Tuning an antibody against a DUF4160 domain-containing protein

The starting design was an antibody Fv, a pair of heavy-chain and light-chain variable domains, and the modelling could not settle how it sat on its target, a DUF4160 domain-containing protein from Bacteroidota.

Target sequence: MPTFYVIDGVKIQLFFRDHNPPHFHAEFAEYKALIRIDDRQVLEGKLPKNKQKKILTWAKEHQEELMEIWLELQMTDED

Starting design: VH: QVQLKESGPGLVAPSQSLSITCTVSGFSLTIYGVNWIRQPPGKGLEWLGMIGGAGFTSYNSALKSRLSITKDNSKSQVFLKMNSLQTDDTARYYCAREEKIDEDDESIAYWGQGTLVTVSA VL: DIQMTQTTSSLSASLGDRVTISCRASHDINGYVNWYQQKPDGTLKLLIYYSSKLYSGVPSRFSGSGSGTDYSLTISNLEQEDVATYFCQQDDILPYTFGGGTKLEIK

Residues are numbered sequentially along each chain, without an antibody numbering scheme. Every structure, and every gain, loss or lack of change described here, was computed rather than measured. Each step made one or more swaps in the working design, meaning the best design up to that point.

The first step combined heavy-chain Phe56→Asn and Asp104→Asn with light-chain Ile93→Tyr and Tyr96→Asp. None of the old residues had contacts that could be trusted. Predicted affinity stayed about the same, and the starting design was retained. The variant had no reliable placement either, so little could be learned about the individual swaps.

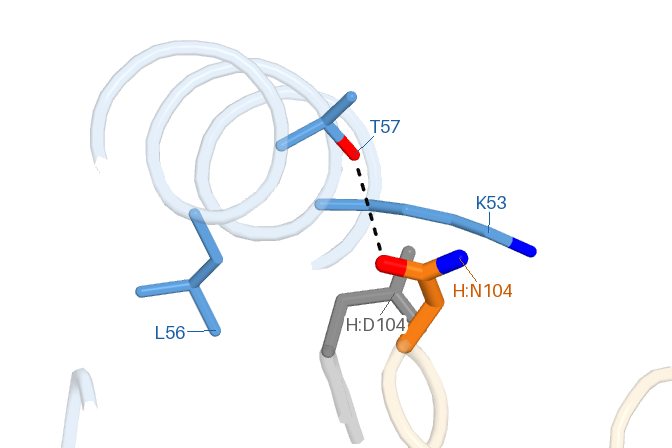
Heavy-chain Asp104→Asn, with the old side chain in gray, the new one in orange, and target Lys53, Leu56 and Thr57 in blue. The close-ups each come from a single predicted structure, whose polar contacts are dashed; the text follows the consensus of the predictions, so the two can differ.

The second step made a single swap in CDR-H3, heavy-chain Asp104→Phe, where the aspartate's partners were unknown. The variant was a better predicted binder and became the working design. The antibody now had a defined position, with the ring lying against Lys53, Leu56 and Thr57 on a target helix. Leucine, the threonine methyl group and the lysine's carbon chain can form a nonpolar patch, which probably suited a phenyl ring better than a carboxylate.

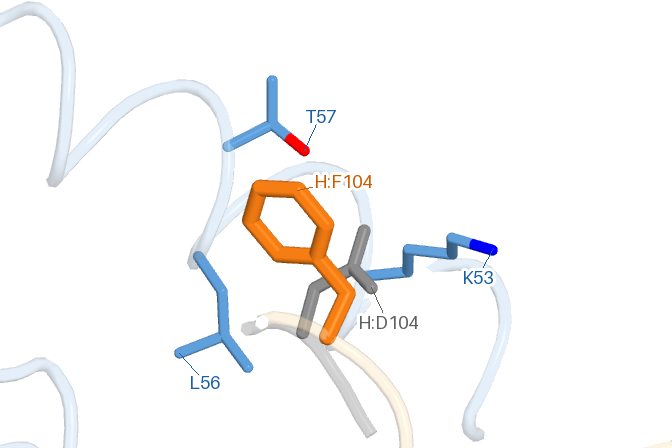
Heavy-chain Asp104→Phe beside target Lys53, Leu56 and Thr57.

Step three brought heavy-chain Ile31→Val together with light-chain Asp92→Asn and Ile93→Leu. Heavy-chain Ile31 had grazed target Arg36, Gln41, Val42 and Leu43. Light-chain Asp92 had hydrogen-bonded to the backbone of target Lys49 through both backbone and side chain, and its neighbour Ile93 had rested on target Pro48. The ranking was essentially unchanged, and the swaps were dropped. These similar side chains preserved the same contacts, which likely explained the tie.

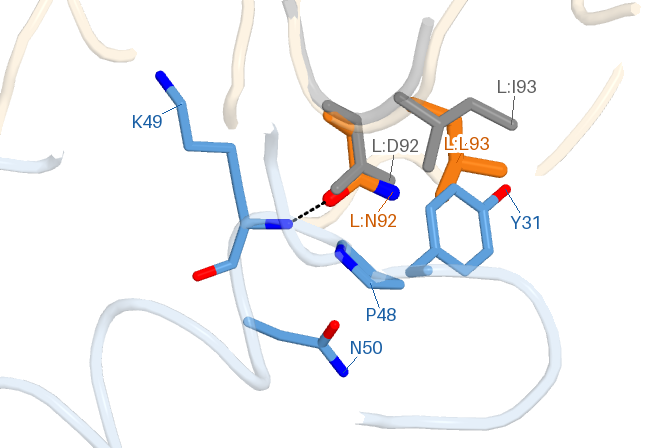
Light-chain Asp92→Asn and Ile93→Leu with target Tyr31, Pro48, Lys49 and Asn50.

Step four tried heavy-chain Gly33→Ala with light-chain Ser51→Ala and Asp92→Asn. Only the aspartate had held a steady contact, with the backbone of target Lys49. There was neither a predicted gain nor a loss, so the working design stood. The asparagine kept those hydrogen bonds, and neither alanine engaged the target. A backbone hydrogen bond from heavy-chain Gly55 to target Glu44 disappeared at no evident cost.

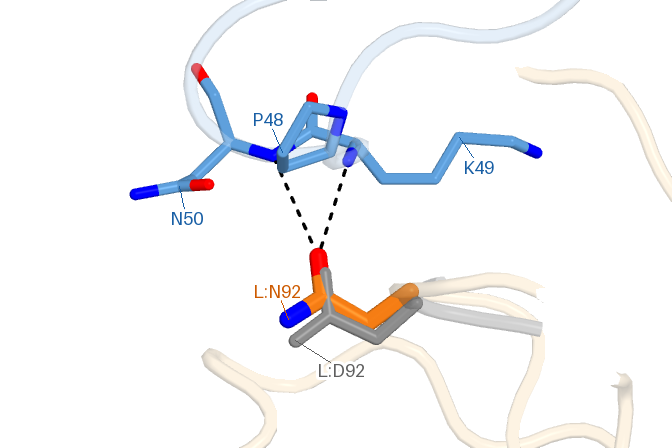
Light-chain Asp92→Asn near target Pro48, Lys49 and Asn50.

In step five, heavy-chain Phe104→Asp accompanied Glu106→Asp in the same loop. The ring had covered the helix patch, while the glutamate had formed a salt bridge with target Lys46 and hydrogen bonds with target Lys49 and Gln52. Predicted affinity decreased, and both swaps were discarded. Heavy-chain Asp104 reached only target Lys53, and heavy-chain Asp106 engaged only target Lys49, keeping the hydrogen bond and adding a salt bridge. Given step two, uncovering the patch was a likely cause.

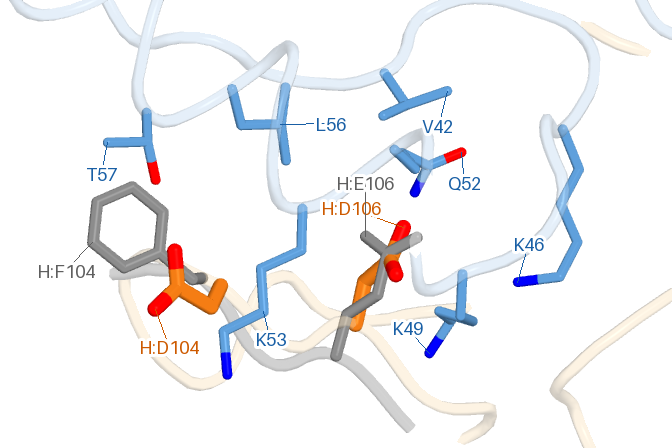
Heavy-chain Phe104→Asp and Glu106→Asp with target residues including Lys46, Lys49, Lys53 and Leu56.

Step six paired heavy-chain Phe56→His with light-chain Asn30→Asp. The phenylalanine had leaned on target Glu44 and offered it a backbone hydrogen bond, and the asparagine had just brushed target Asn50. The pair was predicted to strengthen binding and was carried forward. Both new residues made the same contacts as before, leaving the improvement unexplained and creditable to neither alone.

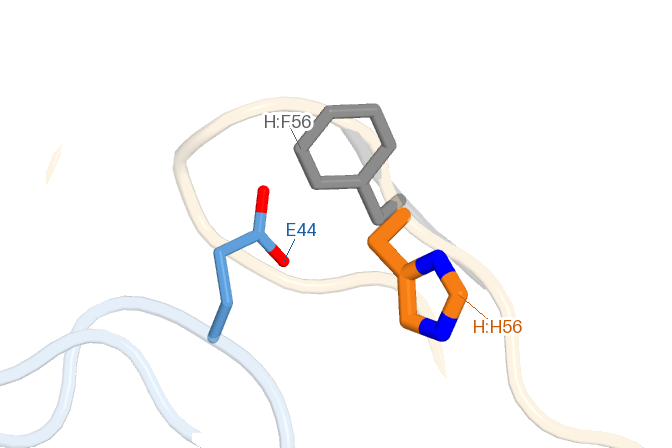
Heavy-chain Phe56→His beside target Glu44.

Step seven made heavy-chain Phe104→Asn and light-chain Asp30→Asn, replacing the ring on the helix patch and the aspartate at the edge of target Asn50. This variant ranked worse and was set aside. Heavy-chain Asn104 touched only target Lys53, and light-chain Asn30 had no lasting contact. Although the reversion may have contributed, a small neutral amide appeared to be a poor substitute for the ring.

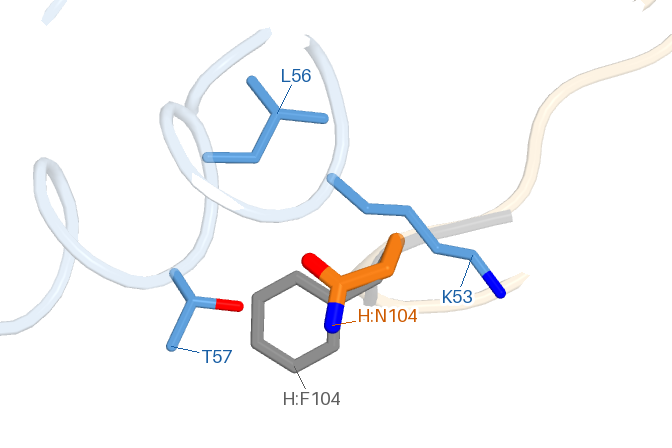
Heavy-chain Phe104→Asn with target Lys53, Leu56 and Thr57.

Step eight combined heavy-chain Ala54→Ser and Phe104→Gln with light-chain Asp92→Phe. The alanine's backbone had bonded to target Glu44, the ring had covered the helix patch, and the aspartate had held the backbone of target Lys49. A large predicted loss ruled the set out. The serine hydrogen-bonded to target Glu44, and the glutamine touched target Lys53 and bonded to Thr57 but missed Leu56. Light-chain Phe92 lay against target Pro48 and Asn50, keeping its backbone bond but lacking the side-chain one. Exchanging polar and nonpolar character at these sites probably hurt.

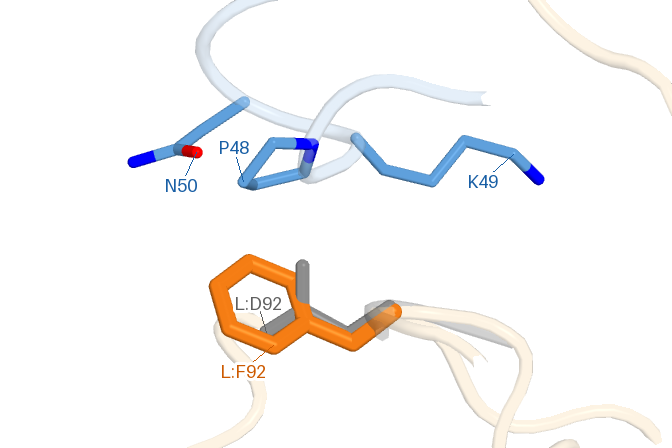
Light-chain Asp92→Phe near target Pro48, Lys49 and Asn50.

Step nine introduced heavy-chain Ile31→Leu and Gly53→His with light-chain Asp91→Ala. The isoleucine had rested on target Gln41, the glycine had paired backbone to backbone with target Leu43, and the aspartate had formed a salt bridge with target Lys49. The variant was a far poorer predicted binder and was dropped. It could no longer be placed reliably. Crowding at the glycine site and removal of the salt bridge were both plausible causes.

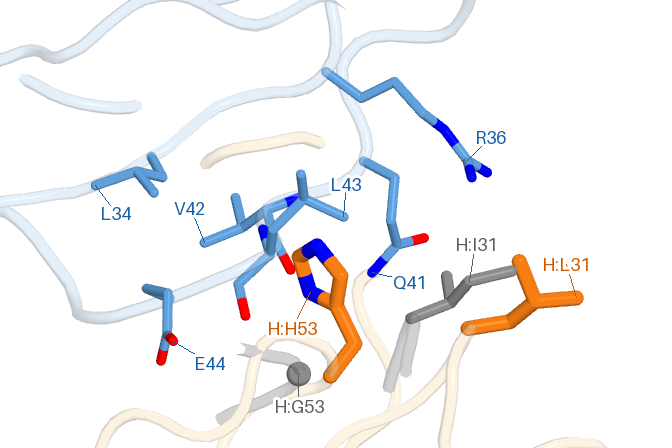
Heavy-chain Gly53→His and Ile31→Leu, overlaid on the working design's pose, with target residues including Gln41, Leu43 and Glu44.

Step ten made heavy-chain Asp105→Arg and Glu106→Asp along with light-chain Tyr32→Leu. The aspartate had paired with the charge of target Lys53, the glutamate's backbone had bonded to target Lys49, and the tyrosine had lain against target Lys49 and Asn50. Predicted affinity decreased sharply, and nothing was kept. No dependable arrangement emerged. An arginine facing lysines may have been repelled, though the other swaps could also have mattered.

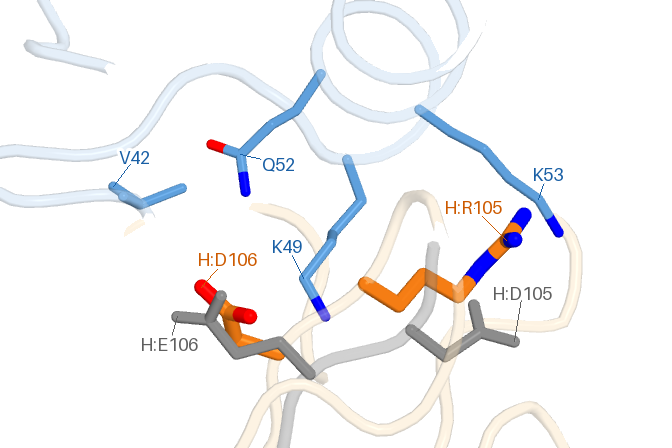
Heavy-chain Asp105→Arg and Glu106→Asp, overlaid on the working design's pose, with target Val42, Lys49, Gln52 and Lys53.

Step eleven changed only the heavy chain, with Gly55→Arg, His56→Lys and Asp105→Ser. The glycine and histidine had given backbone hydrogen bonds to target Glu44, on which the histidine also rested, and the aspartate had bridged to target Lys53. The set ranked far worse and was rejected. Its placement was uncertain. All three swaps shifted the charge toward positive, which probably suited this lysine-rich surface badly despite the nearby glutamate.

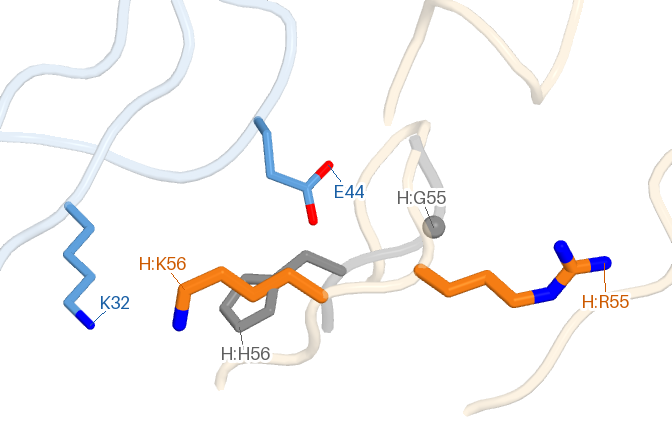
Heavy-chain Gly55→Arg and His56→Lys with target Lys32 and Glu44.

Step twelve joined heavy-chain Tyr32→His, Gly52→Glu and Asp105→Asn to light-chain Asp91→Ser. The tyrosine had contacted target Gln41, the glycine had skimmed target Leu43 and Glu44, and the aspartates had bridged to target Lys53 and Lys49, respectively. The swaps were predicted to weaken binding greatly and were discarded. New contacts could not be assigned. Neutralizing both acids was a likely cause, and the glutamate may have lacked room.

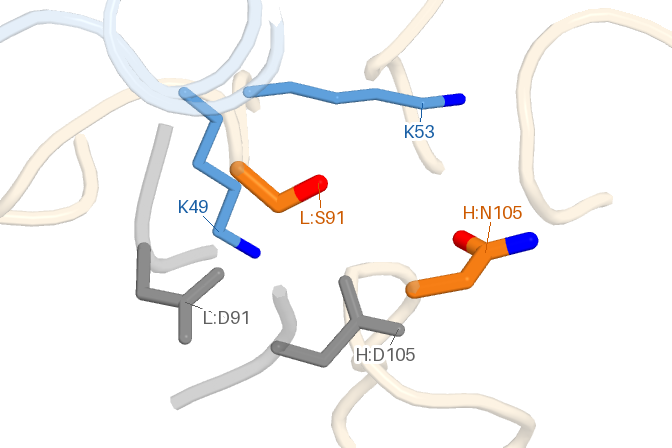
Light-chain Asp91→Ser and heavy-chain Asp105→Asn with target Lys49 and Lys53.

Step thirteen paired heavy-chain Glu103→Asp with light-chain Ile93→Asp. The glutamate had lain along target Lys60 in a salt bridge, and the isoleucine had covered target Pro48. The result was a predicted loss, so the working design stood. Heavy-chain Asp103 kept its partner, but light-chain Asp93 left the proline and hydrogen-bonded to target Tyr31. Elsewhere, a contact with target Arg40 appeared, while others with target Gln41, Asn50 and Lys53 were lost. Extra negative charge seemed unhelpful where it displaced nonpolar packing.

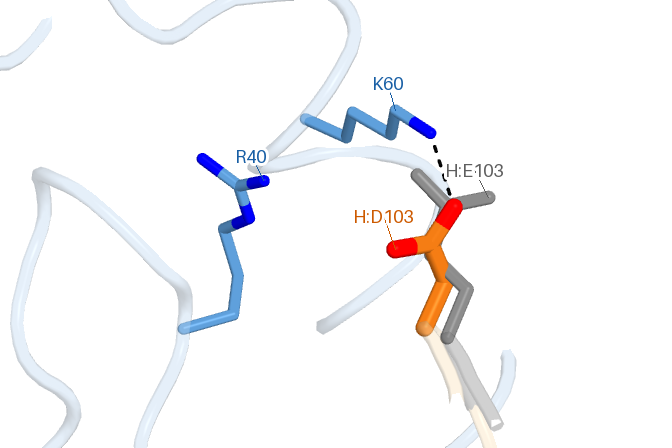
Heavy-chain Glu103→Asp with target Arg40 and Lys60.

Step fourteen made light-chain Asp91→Tyr and Leu94→Ile. The aspartate had bridged to target Lys49, and the leucine had rested on target Lys46. This was a poorer predicted binder and was not adopted. The isoleucine kept the leucine's contact, while the tyrosine lay against target Lys49 without balancing its charge. Heavy-chain Asp105 and Glu106 paired with that lysine instead, the former abandoning target Lys53. The rearrangement suggested that the light-chain acid was hard to replace.

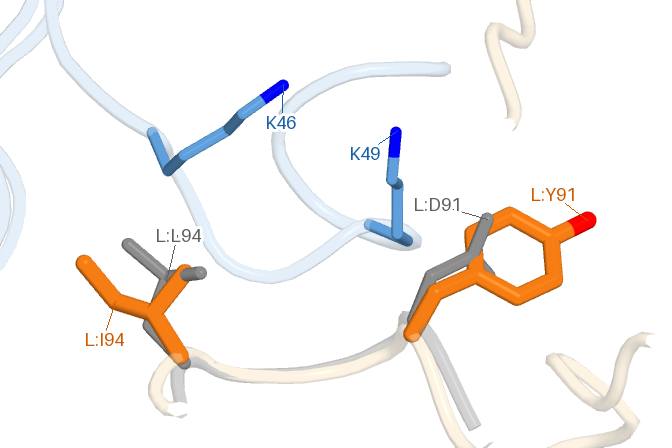
Light-chain Asp91→Tyr and Leu94→Ile with target Lys46 and Lys49.

Step fifteen tried heavy-chain Gly52→Leu and Phe104→Ser. The glycine had lightly touched target Leu43 and Glu44, and the ring had occupied the helix patch. The pair ranked far worse and was dropped. No convincing placement remained. Serine was probably too small and polar for the patch, and leucine may have crowded CDR-H2.

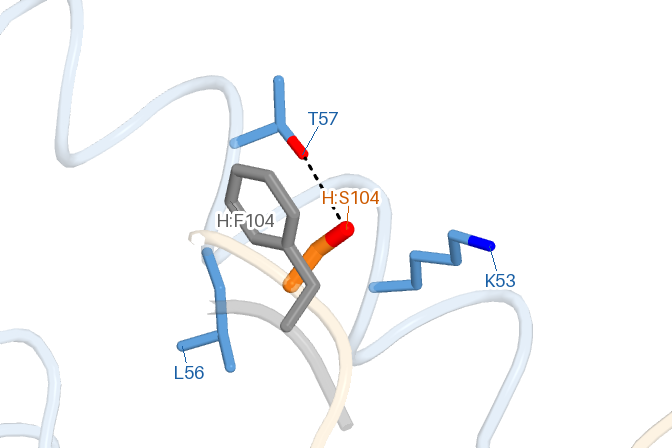
Heavy-chain Phe104→Ser beside target Lys53, Leu56 and Thr57.

Step sixteen combined heavy-chain His56→Trp and Ser107→Thr with light-chain Asp92→Asn. The histidine had engaged target Glu44, the serine had no steady partner, and the aspartate had held the backbone of target Lys49. Predicted affinity increased, and all three swaps entered the working design.

The tryptophan spread across target Glu44, Gly45 and Lys46, the threonine grazed target Lys49, and the asparagine additionally bonded to the backbone of target Asn50. The antibody shifted, giving up contacts with target Gln41 and a backbone bond with target Leu43. In exchange, heavy-chain Ala54 met that leucine, heavy-chain Asp102 bridged to target Lys53, and heavy-chain Phe104 reached target Lys60. The broad indole ring was a plausible contributor, but no variant isolated it.

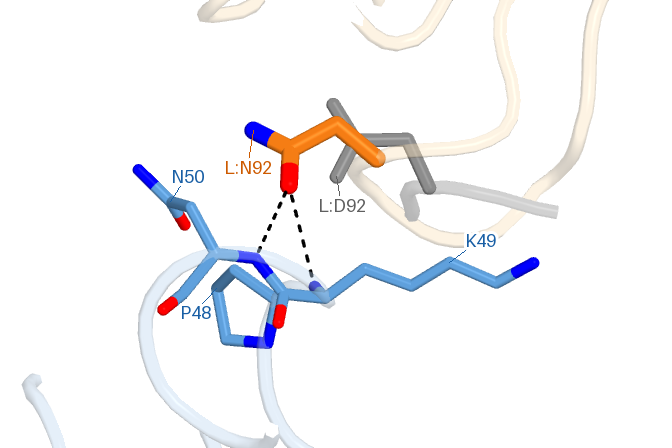
Light-chain Asp92→Asn with target Pro48, Lys49 and Asn50.

Step seventeen made heavy-chain Gly33→Ala and Ile101→Val with light-chain Ile29→Val and Leu94→Thr. Only the leucine had consistently touched the target, at Lys46. The set gave a predicted gain and was carried forward. The threonine merely brushed target Tyr31 and Lys46, and the other new residues made no steady contact. Elsewhere, heavy-chain Met50 settled against target Lys46, heavy-chain Trp56 bonded to the backbone of target Val42, and heavy-chain Phe104 renewed its contact with target Lys53. The benefit may have come indirectly, through adjusted loops.

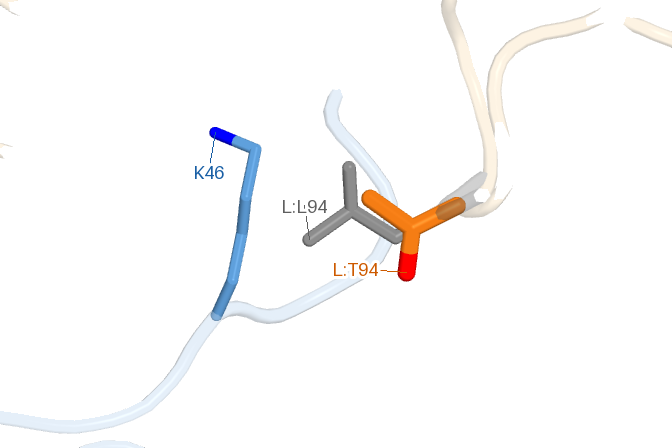
Light-chain Leu94→Thr beside target Lys46.

Step eighteen made light-chain Asp30→Gly and Asn92→Trp. Both old residues had touched and hydrogen-bonded to target Asn50, and the asparagine had also held the backbone of target Lys49. The predicted loss was large, and neither swap was kept. The glycine made no steady contact. The tryptophan met target Pro48, bonded to target Asn50 and kept the backbone pairing, but lost the side-chain bonds to the target backbone. Heavy-chain Trp56 and Phe104 also lost their contacts with target Val42 and Lys53, respectively, suggesting that the small polar residues had helped position the whole interface.

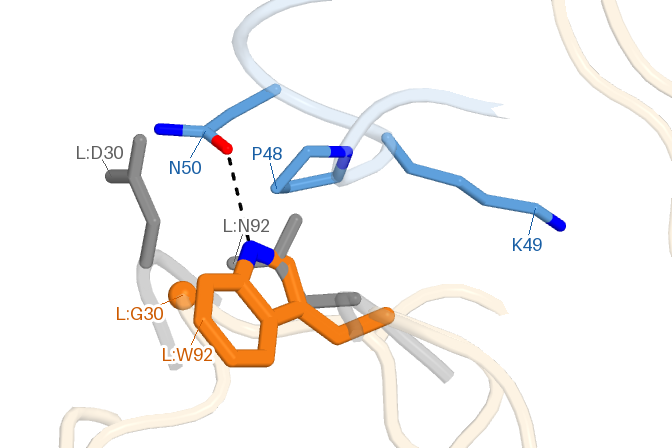
Light-chain Asp30→Gly and Asn92→Trp with target Pro48, Lys49 and Asn50.

The best design overall came from step seventeen. It carried heavy-chain Gly33→Ala, Phe56→Trp (by way of histidine), Ile101→Val, Asp104→Phe and Ser107→Thr, with light-chain Ile29→Val, Asn30→Asp, Asp92→Asn and Leu94→Thr. It was a far better predicted binder than the start, although its interface was modelled with only moderate confidence.

Final design: VH: QVQLKESGPGLVAPSQSLSITCTVSGFSLTIYAVNWIRQPPGKGLEWLGMIGGAGWTSYNSALKSRLSITKDNSKSQVFLKMNSLQTDDTARYYCAREEKVDEFDETIAYWGQGTLVTVSA VL: DIQMTQTTSSLSASLGDRVTISCRASHDVDGYVNWYQQKPDGTLKLLIYYSSKLYSGVPSRFSGSGSGTDYSLTISNLEQEDVATYFCQQDNITPYTFGGGTKLEIK

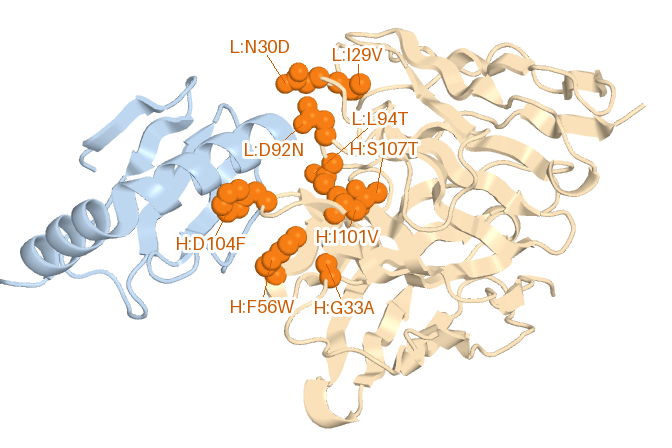
The whole final complex, with the target in pale blue, the binder in pale orange, and side chains that differ from the start as orange spheres.

Against this target, the predictions favored aromatic packing supported by well-placed acids. The clearest case, and the only swap tested alone, was phenylalanine at heavy-chain 104, which finally covered target Lys53, Leu56, Thr57 and Lys60. Heavy-chain Trp56 and Met50 supplied further packing along the target loop from Val42 to Lys46. Acids met the lysines: light-chain Asp91 paired with target Lys49, heavy-chain Glu103 with target Lys60, and heavy-chain Asp102 (earlier Asp105) with target Lys53. Around target Pro48, Lys49 and Asn50, the favored light chain offered compact hydrogen-bonding side chains at 30 and 92, an aromatic ring at 32, and an aliphatic side chain at 93.

The predictions disfavored variants that returned heavy-chain 104 to a polar residue, removed the acid at light-chain 91 or heavy-chain 105, or added positive charge. They also disfavored those with large side chains in place of heavy-chain Gly52, Gly53 or Gly55, an aromatic ring at light-chain 92, or an acid at light-chain 93. These swaps all came in combinations, so the warnings are firmest where different variants agreed, as at heavy-chain 104 and light-chain 91.